Target, a nitroreductase from Oscillospiraceae: MDVIGAMKARRSVRSYLPRKVEQEKLNAVLEAVRLTPSRHNDQNIRVIVVRDSALKQQIRQQAETQPMVEEADVLLVFCATDRTDFVMPCGQYGYVVDMSLATGFALLEAAEQGLDTCIICAFREDAVKDLLHVPASARVVSMVALGYGADNSPRKKKRIWKKSSAMTGFKGGNKNGSFR

Starting binder, a nanobody (VHH): EVQLVESGGGVVQPGGSLRLSCAASGFTVGPYSMYWYRQAAGIERELIASILFDGEISYVDSVKGRFTISRDNSENTMYLQMNSLRAEDTGLYYCAKARADYIGDGNFGLRGFLVWGQGTLVTVSS

The two are predicted to dock like this:
């Protein structure tokens, strides 16, 4: 499928079948992460691949996160291992940008492989780091549930972009509270 | 519930061969990184062979060309074929399974995530 086709096919799936992910498909997803652009080409990305059911259950419980963490066959945990104190000239942490790209590439390649995913950003980082022995200097930026969805949910509609400066009430130079 | 049981150890003369088996239960061996370690008397366990979740195989230099790691998904078993055995190969051999795998740079301690078997003794003596 083409890139836009993968973007259209990808959706957040929160319920999973107990079906195992084939190793070849997992390898393709991880290759997409390896190919992710990184600032200064320093490749500070570490992905922890968790298939162990007991460990996923501990993560779900102790990091106070969502059921798909333990339901999906694979949990991918995206870690920044280096340069987590680097602030770009724009004022943003560089590792956040790098890890977000890596996560996005993983989501798109999973869709190409016919796999389902959900990005998980709501978790107790300290609990995940303790369970996975992530060093204090590293950060856990996101997790991805990866597997075969129990697909009963329809695809959510995307918003259609509104044209240009067509903020209602903005035309005619209104300066009061209508600019947002 | 996850269990690893090693077998195939024994006494063998230098130059001999043994095949070790690591029978797994509670999980399927194919999608996991698995390892062989050995422990000689008075020494910490050392990694000697690995087969990673992506299929990549590696060996420590002292066993390259003599030892072959493999696994058979239909038997849910990992193997270590040991040829041209030497006295320094004497020790307790363990198989291990990763609970998590790492990709990328950095060193997150591997040993903290291994499930171990009980070990099988290999003695190479003249």
């Amino acid at each position: 499928m083409d890139v836009i086709g993968a973007m259209k096919a990808r959706r957040s799936v929160r319920s999973y079948l107990p079906r195992k992910v084939e190793q070849e498909k997992l390898n393709a997803v991880l290759e997409a992460v390896r190919l992710t652009p990184s600032r200064h080409n320093d490749q500070n990305i570490r992905v922890i691949v968790v298939r162990d059911s007991a460990l996923k259950q501990q993560i779900r419980q102790q990091a106070e996160t969502q059921p798909m963490v333990e339901e999906a066959d694979v949990l991918l945990v995206f870690c920044a291992t280096d340069r987590t104190d680097f602030v770009m000239p724009c004022g943003q942490y560089g590792y956040v940008v790098d890890m977000s790209l890596a996560t996005g590439f993983a989501l798109l390649e999973a869709a190409e492989q016919g796999l389902d995913t959900c990005i998980i950003c709501a978790f107790r980082e300290d609990a995940v780091k303790d369970l996975l022995h992530v060093p204090a200097s590293a950060r856990v930026v996101s997790m991805v549930a990866l597997g075969y969805g129990a697909d009963n949910s329809p695809r959510k509609k995307k918003r259609i972009w509104k044209k240009s400066s067509a903020m209602t009430g903005f035309k005619g130079g209104n300066k009061n509270g209508s600019f947002r | 519930e996850v269990q690893l049981v090693e077998s195939g150890g024994g006494v063998v003369q230098p130059g001999g061969s043994l095949r070790l088996s690591c029978a797994a239960s509670g999980f399927t061996v194919g999608p996991y990184s698995m390892y062989w370690y050995r422990q000689a008397a008075g020494i910490e366990r050392e990694l000697i062979a690995s087969i990673l979740f992506d299929g990549e195989i590696s060996y420590v230099d002292s066993v390259k060309g003599r030892f072959t790691i493999s696994r058979d998904n239909s038997e849910n078993t990992m193997y270590l074929q040991m040829n041209s055995l030497r006295a320094e190969d004497t020790g307790l051999y363990y198989c291990a399974k990763a609970r998590a795998d790492y990709i990328g740079d950095g060193n997150f301690g591997l040993r903290g995530f291994l499930v171990w078997g009980q070990g099988t003794l290999v003695t190479v003596s003249s």

The site centres on a target strand running from Ile45 to Val50. Around it lie helix residues such as Leu30, Leu55 and Leu132, the charged loop residues Arg51 and Asp52, and a largely nonpolar patch including Cys79, Val134 and Pro135. Numbering is sequential along each chain and follows no antibody scheme. All structures and effects here come from computation, and none has been measured in an experiment.

## Step 1: Positions 103 and 113

What does I103N + F113Y do in the binder's CDR3?

Result: The predicted effect is negative, and the start remains the running best. Both changes add polarity, but neither design can be placed reliably on the target, so contacts offer no explanation.

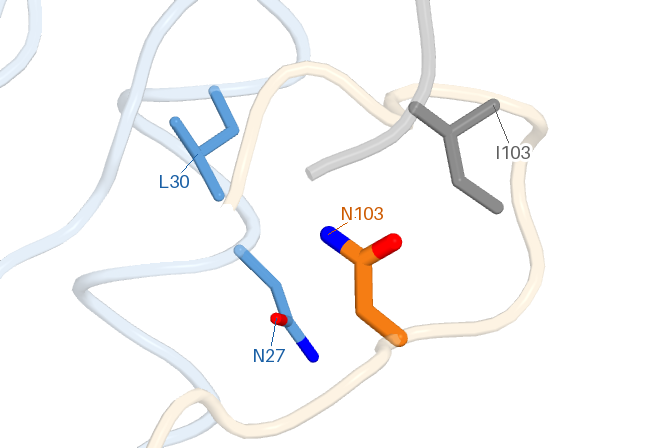
I103N near target Asn27 and Leu30, with the old binder laid onto the new pose (old side chain gray, new one orange, target residues blue). The close-ups each come from a single predicted structure, whose polar contacts are dashed; a bond that most other predictions lack is treated as absent in the text.

## Step 2: Positions 28 and 110

How does T28D + L110G, in CDR1 and CDR3, fare?

Result: By the model, this variant is far more likely to bind, and it becomes the running best. The binder now takes a well-defined pose, although its Asp28 only grazes target Lys20 and its Gly110 makes no lasting contact. Glycine may free CDR3 to adopt a suitable shape, but the two changes cannot be separated.

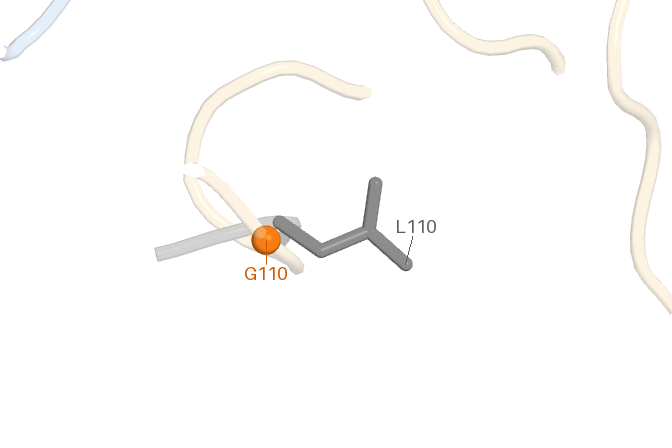
L110G, with no target residue near enough to be drawn.

## Step 3: All three CDRs

What follows from P31N + F53N + R99H + A100L?

Result: The predicted effect is strongly negative, and the changes are dropped. In the running best, binder Pro31 rests on target Arg51, Phe53 lies against target Leu30, and Arg99 forms a salt bridge with target Asp52. The variant has no reliable pose. Replacing nonpolar contacts with asparagine, losing the charge pair, or crowding the target strand beside the binder's small Ala100 could each contribute.

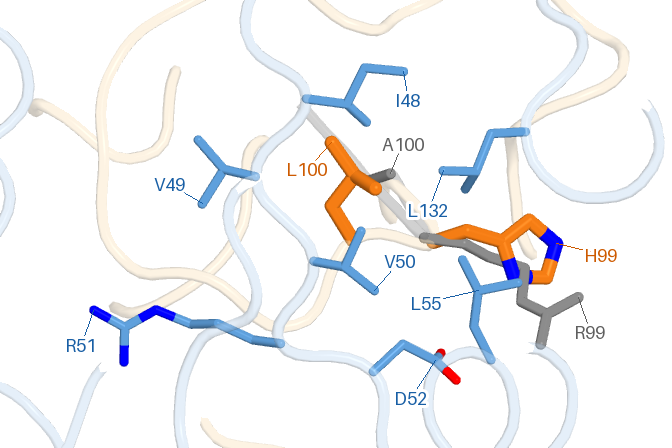
R99H + A100L near target Ile48 to Asp52, Leu55 and Leu132, with the variant laid onto the earlier pose.

## Step 4: Position 101

What happens when D101E lengthens an acidic side chain in CDR3?

Result: The predicted effect is neutral, so Asp101 stays. Either residue makes a backbone-to-backbone hydrogen bond with target Val49, which needs no particular side chain. The variant adds packing on target Val47, Ile48 and Val49, while binder Gly104 and Asp105 lose some contacts, so gains and losses may cancel.

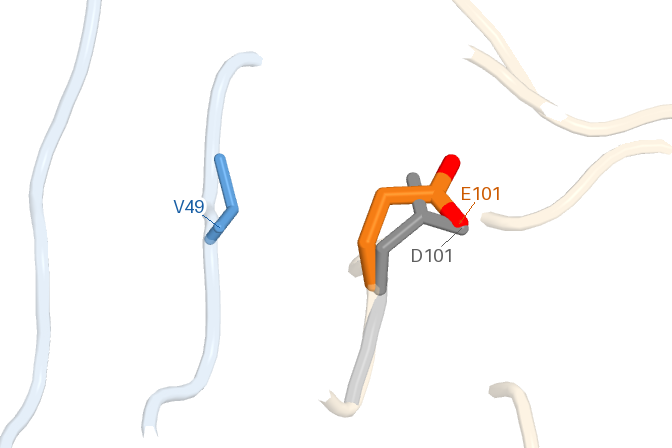
D101E beside target Val49.

## Step 5: Four CDR3 positions

What is the effect of Y102W + I103F + G104P + F113K?

Result: The model rates the variant less likely to bind, and the running best stands. Binder Trp102 and Phe103 touch more of the target, but the hydrogen bond from Tyr102 to target Leu132 disappears. Pro104, which has no backbone NH, loses glycine's bond to target Arg46, and Lys113 gives up most of phenylalanine's packing. No single change can be blamed.

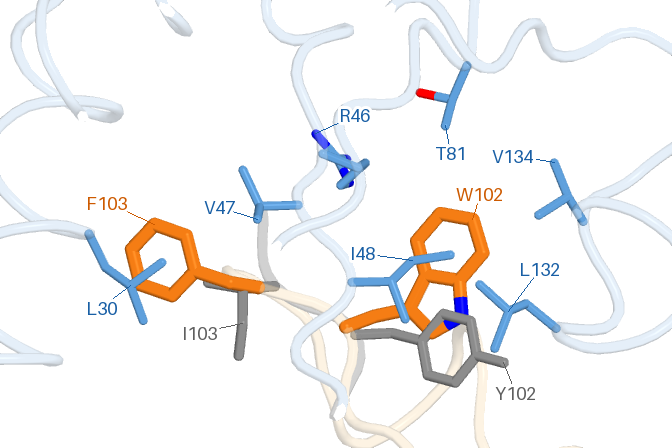
Y102W + I103F among target Leu30, Arg46, Val47, Ile48, Leu132 and Val134.

## Step 6: Position 113

How does F113L, from aromatic to aliphatic in CDR3, compare?

Result: The predicted effect is positive, and Leu113 joins the running best. Binder Phe113 lies against target Leu55 and His133, whereas leucine meets Leu132 and His133. Binder Arg99 also gains packing on target Asp52. A smaller, branched side chain probably fits this spot better while keeping it nonpolar.

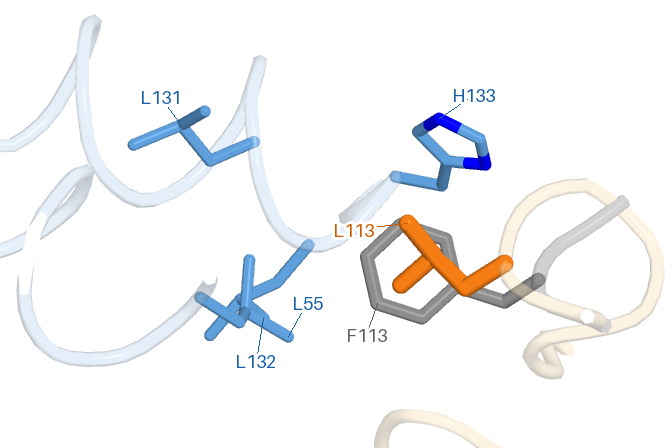
F113L with target Leu55, Leu131, Leu132 and His133.

## Step 7: Position 99

What does R99H, in CDR3, do on its own?

Result: Binding becomes far less likely, by the model, so Arg99 stays. Arginine forms a salt bridge with target Asp52, lies along Leu55 and hydrogen bonds to Gln58. Histidine keeps only packing and a hydrogen bond with Asp52. Its short, polar, mostly uncharged ring seems to give up arginine's reach with little in return.

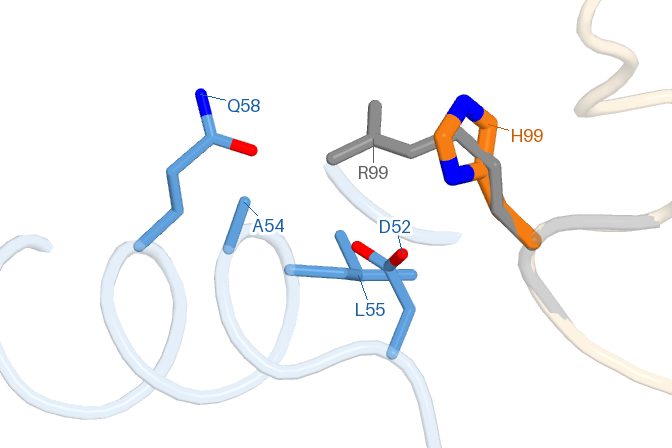
R99H with target Asp52, Ala54, Leu55 and Gln58.

## Step 8: Position 108

What happens when F108M puts a flexible chain in place of a CDR3 ring?

Result: The change has a negative predicted effect and is not kept. Binder Phe108 sits against target Arg46, Cys79, Val134 and Pro135, and its backbone hydrogen bonds to Arg46. Methionine also reaches target Ile48 and Thr81, but that bond is lost, as is the one from binder Gly104. A rigid ring may hold this part of the loop in place better.

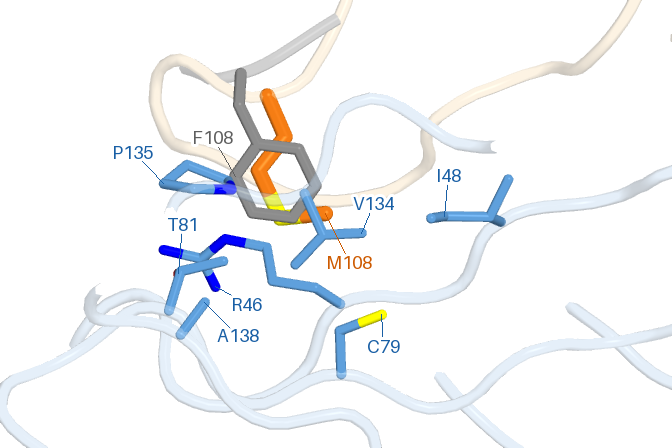
F108M among target Arg46, Ile48, Cys79, Thr81, Val134 and Pro135.

## Step 9: Position 102

How does Y102W, in CDR3, fare alone?

Result: This variant is less likely to bind, by the model, and Tyr102 stays. Tyrosine rests on target Ile48 and hydrogen bonds to the backbone of Leu132. Tryptophan spreads over target Arg46, Ile48 and Val134 but loses that bond, and binder Gly104 and Asp105 lose contacts too. The tyrosine hydroxyl appears to be worth more than extra ring surface.

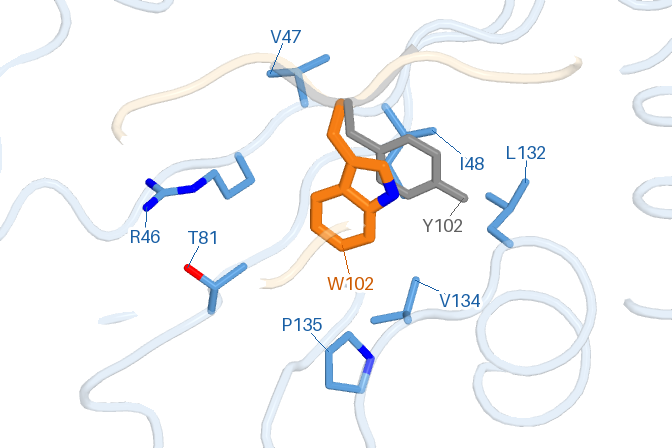
Y102W with target Arg46, Ile48, Leu132 and Val134.

## Step 10: Position 32

What does Y32R do in CDR1?

Result: The predicted effect is negative, leaving the running best unchanged. Binder Tyr32 lies against target Arg51. Arginine still touches that residue but brings two positive charges together. Repulsion is the likely cause, and may also explain why binder Pro31 leaves target Arg51 and binder Phe53 leaves target Gln23 and Leu26.

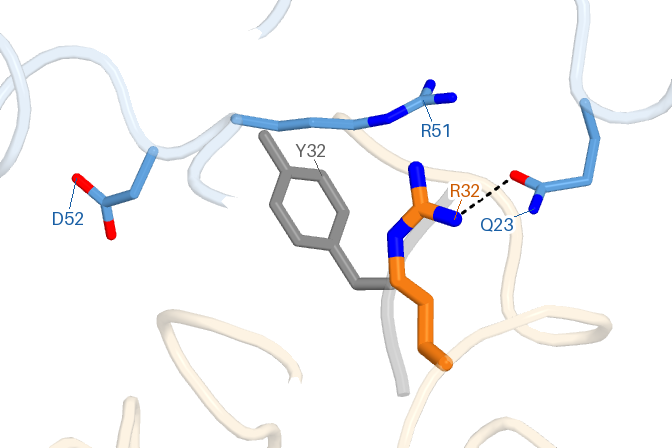
Y32R with target Gln23, Arg51 and Asp52.

## Step 11: CDR1 and CDR3 together

What follows from P31L + Y32F + R99L + F108W?

Result: The model finds this variant more likely to bind, and all four changes enter the running best. Binder Leu31 and Phe32 both stay on target Arg51, adding Lys20 and Asp52 respectively. Trp108 keeps phenylalanine's contacts and extends to target Ile48 and Ala138. Leu99 retains only packing on target Asp52, so the salt bridge from this position is dispensable in this combination. Broader packing may outweigh its loss, though no one change can take the credit.

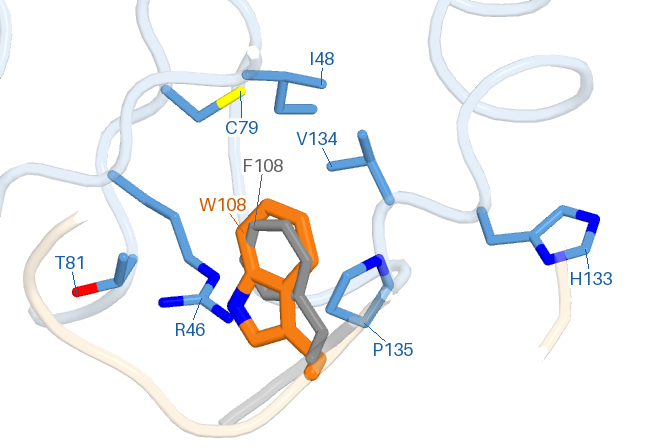
F108W among target Arg46, Ile48, Cys79, Val134 and Pro135.

## Step 12: Along CDR3

How does D101I + G106V + N107E + G112I compare?

Result: There is a large negative predicted effect, and nothing is carried forward. Binder Ile101 keeps the backbone bond with target Val49, but Val106 loses glycine's bond to target Arg46. Positions 107 and 112 lose their faint contacts, and Asp105 parts from target Gln43 and Asn44. Branched residues in place of glycines may distort the loop, although none of the changes is tested alone.

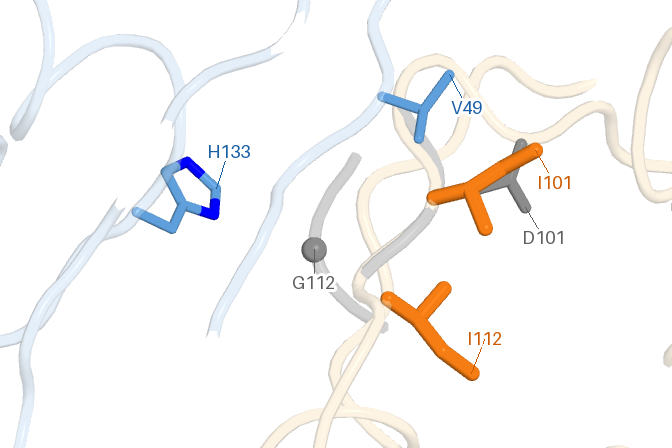
D101I + G112I with target Val49 and His133.

## Step 13: Positions 99 and 102

What is the effect of L99K + Y102V in CDR3?

Result: Binding is less likely, by the model, so both changes are dropped. Binder Lys99 touches target Asp52 as leucine does, forming no salt bridge despite its charge. Val102 meets target Arg46 but loses tyrosine's contacts with Ile48 and Leu132. This fits the reading of step 9, though lysine may share the responsibility.

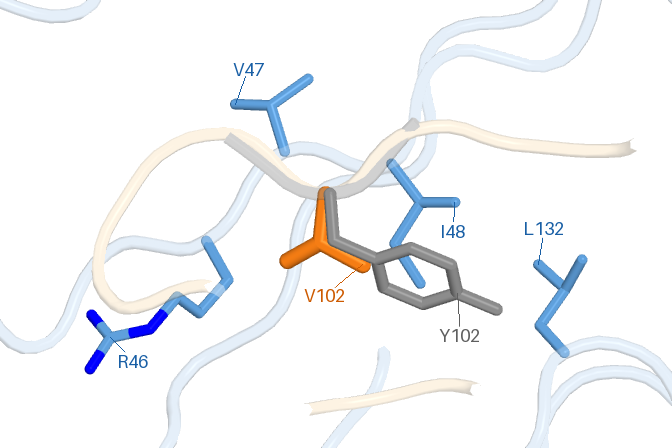
Y102V with target Arg46, Val47, Ile48 and Leu132.

## Step 14: Position 108 again

What happens when W108S puts a small polar residue in CDR3?

Result: The predicted effect is negative, and Trp108 stays. Tryptophan covers the target patch around Ile48, Cys79, Val134 and Pro135, while serine makes no persistent contact. Binder Asp105 also loses hydrogen bonds to target Asn44 and Ile45. As in step 8, a ring here seems both to cover the patch and to support the neighbouring loop.

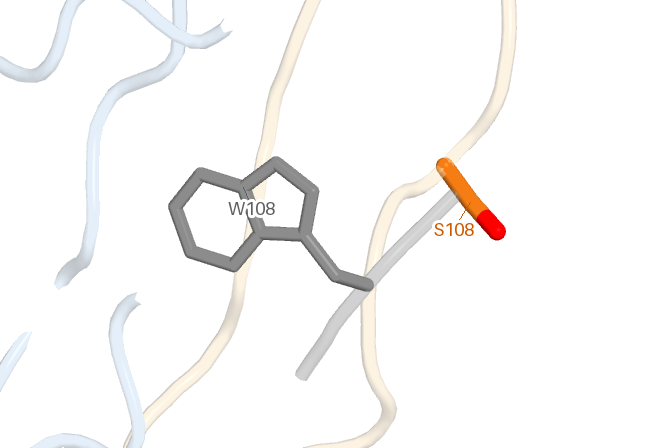
W108S, with the old binder laid onto the new pose and no target residue near enough to be drawn.

## Step 15: Between positions 101 and 108

How does D101E + I103P + G106P + W108F fare in CDR3?

Result: The variant is about as likely to bind, by the model, and the running best is retained. The prolines lose backbone bonds to target Val47 and Arg46. However, binder Pro103 settles against target Leu30 and Val49, Asp105 gains a salt bridge with target Arg46, and Phe108 keeps a ring on the nonpolar patch. These contacts plausibly offset the lost bonds.

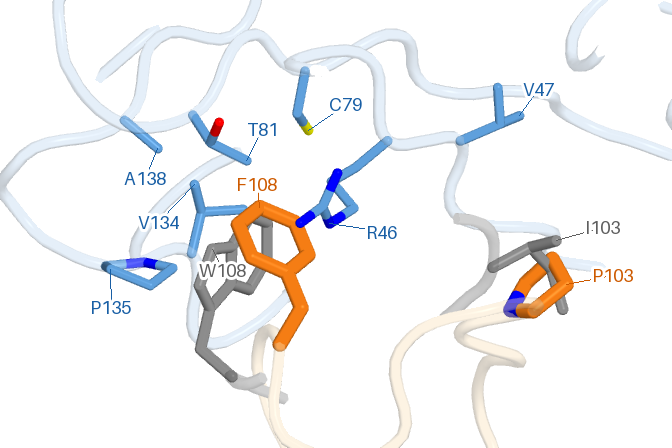
W108F + I103P with target Arg46, Val47, Cys79, Thr81, Pro135 and Ala138.

## Step 16: Three aspartates and an isoleucine

What does D28E + D101Y + I103Y + D105N do across CDR1 and CDR3?

Result: The predicted effect is strongly negative, and the changes are not kept. Binder Glu28 still only brushes target Lys20, and both tyrosines keep their backbone bonds while adding packing. Asn105 bonds to the backbone of target Gln43 but loses aspartate's packing and its side-chain bonds to Asn44 and Ile45. That is the most visible loss, but milder steps also lose Asp105 contacts, so it may not explain the size of the drop.

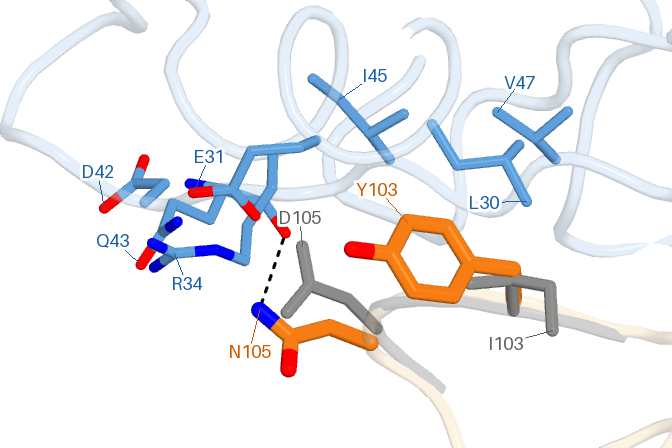
D105N + I103Y with target Leu30, Arg34, Gln43, Ile45 and Val47.

## The overall best

The variant from step 11 ranks highest and is far more likely to bind than the start, by the model, with a confidently predicted interface. It carries T28D + P31L + Y32F + R99L + F108W + L110G + F113L.

Its sequence: EVQLVESGGGVVQPGGSLRLSCAASGFDVGLFSMYWYRQAAGIERELIASILFDGEISYVDSVKGRFTISRDNSENTMYLQMNSLRAEDTGLYYCAKALADYIGDGNWGGRGLLVWGQGTLVTVSS

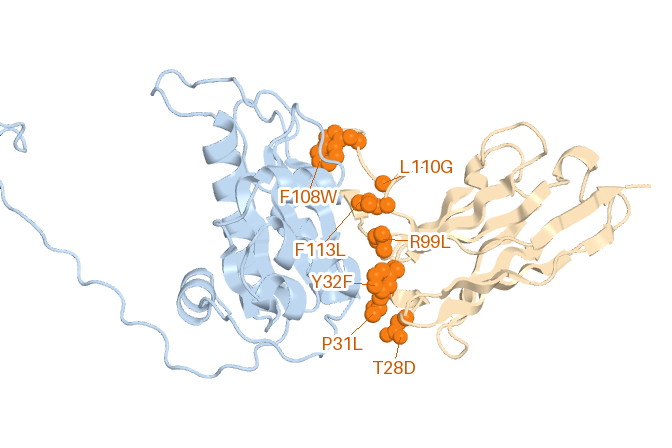
The whole final complex, with the target pale blue, the binder pale orange and side chains that differ from the start as orange spheres.

## What this target wants

The predictions favor a CDR3 that runs along the target strand, with binder positions 101, 103 and 105 bonding backbone to backbone with target Val49, Val47 and Ile45. Aspartate and glutamate serve about equally at 101. Binder Asp105 also uses its side chain to hold the target backbone, while Gly104 and Gly106 bond to target Arg46.

Among binder side chains, the predictions favor tyrosine at 102 to reach the backbone of target Leu132, an aromatic ring at 108 over the Cys79, Val134 and Pro135 patch, and leucine at 113 against target Leu132 and His133. Binder Leu31, Phe32 and Leu99 supply nonpolar surface around target Arg51 and Asp52, binder Lys97 pairs with that aspartate, and binder Phe53 covers the target helix at Leu26 and Leu30. Asp28 and Gly110 bring a large predicted gain as a pair despite making almost no contact.

The model disfavors histidine at binder position 99, tryptophan at 102, methionine or serine at 108, and arginine at 32 beside target Arg51. Branched residues at 106 and 112 and asparagine at 53 or 105 also call for caution, although that evidence comes only from combined changes.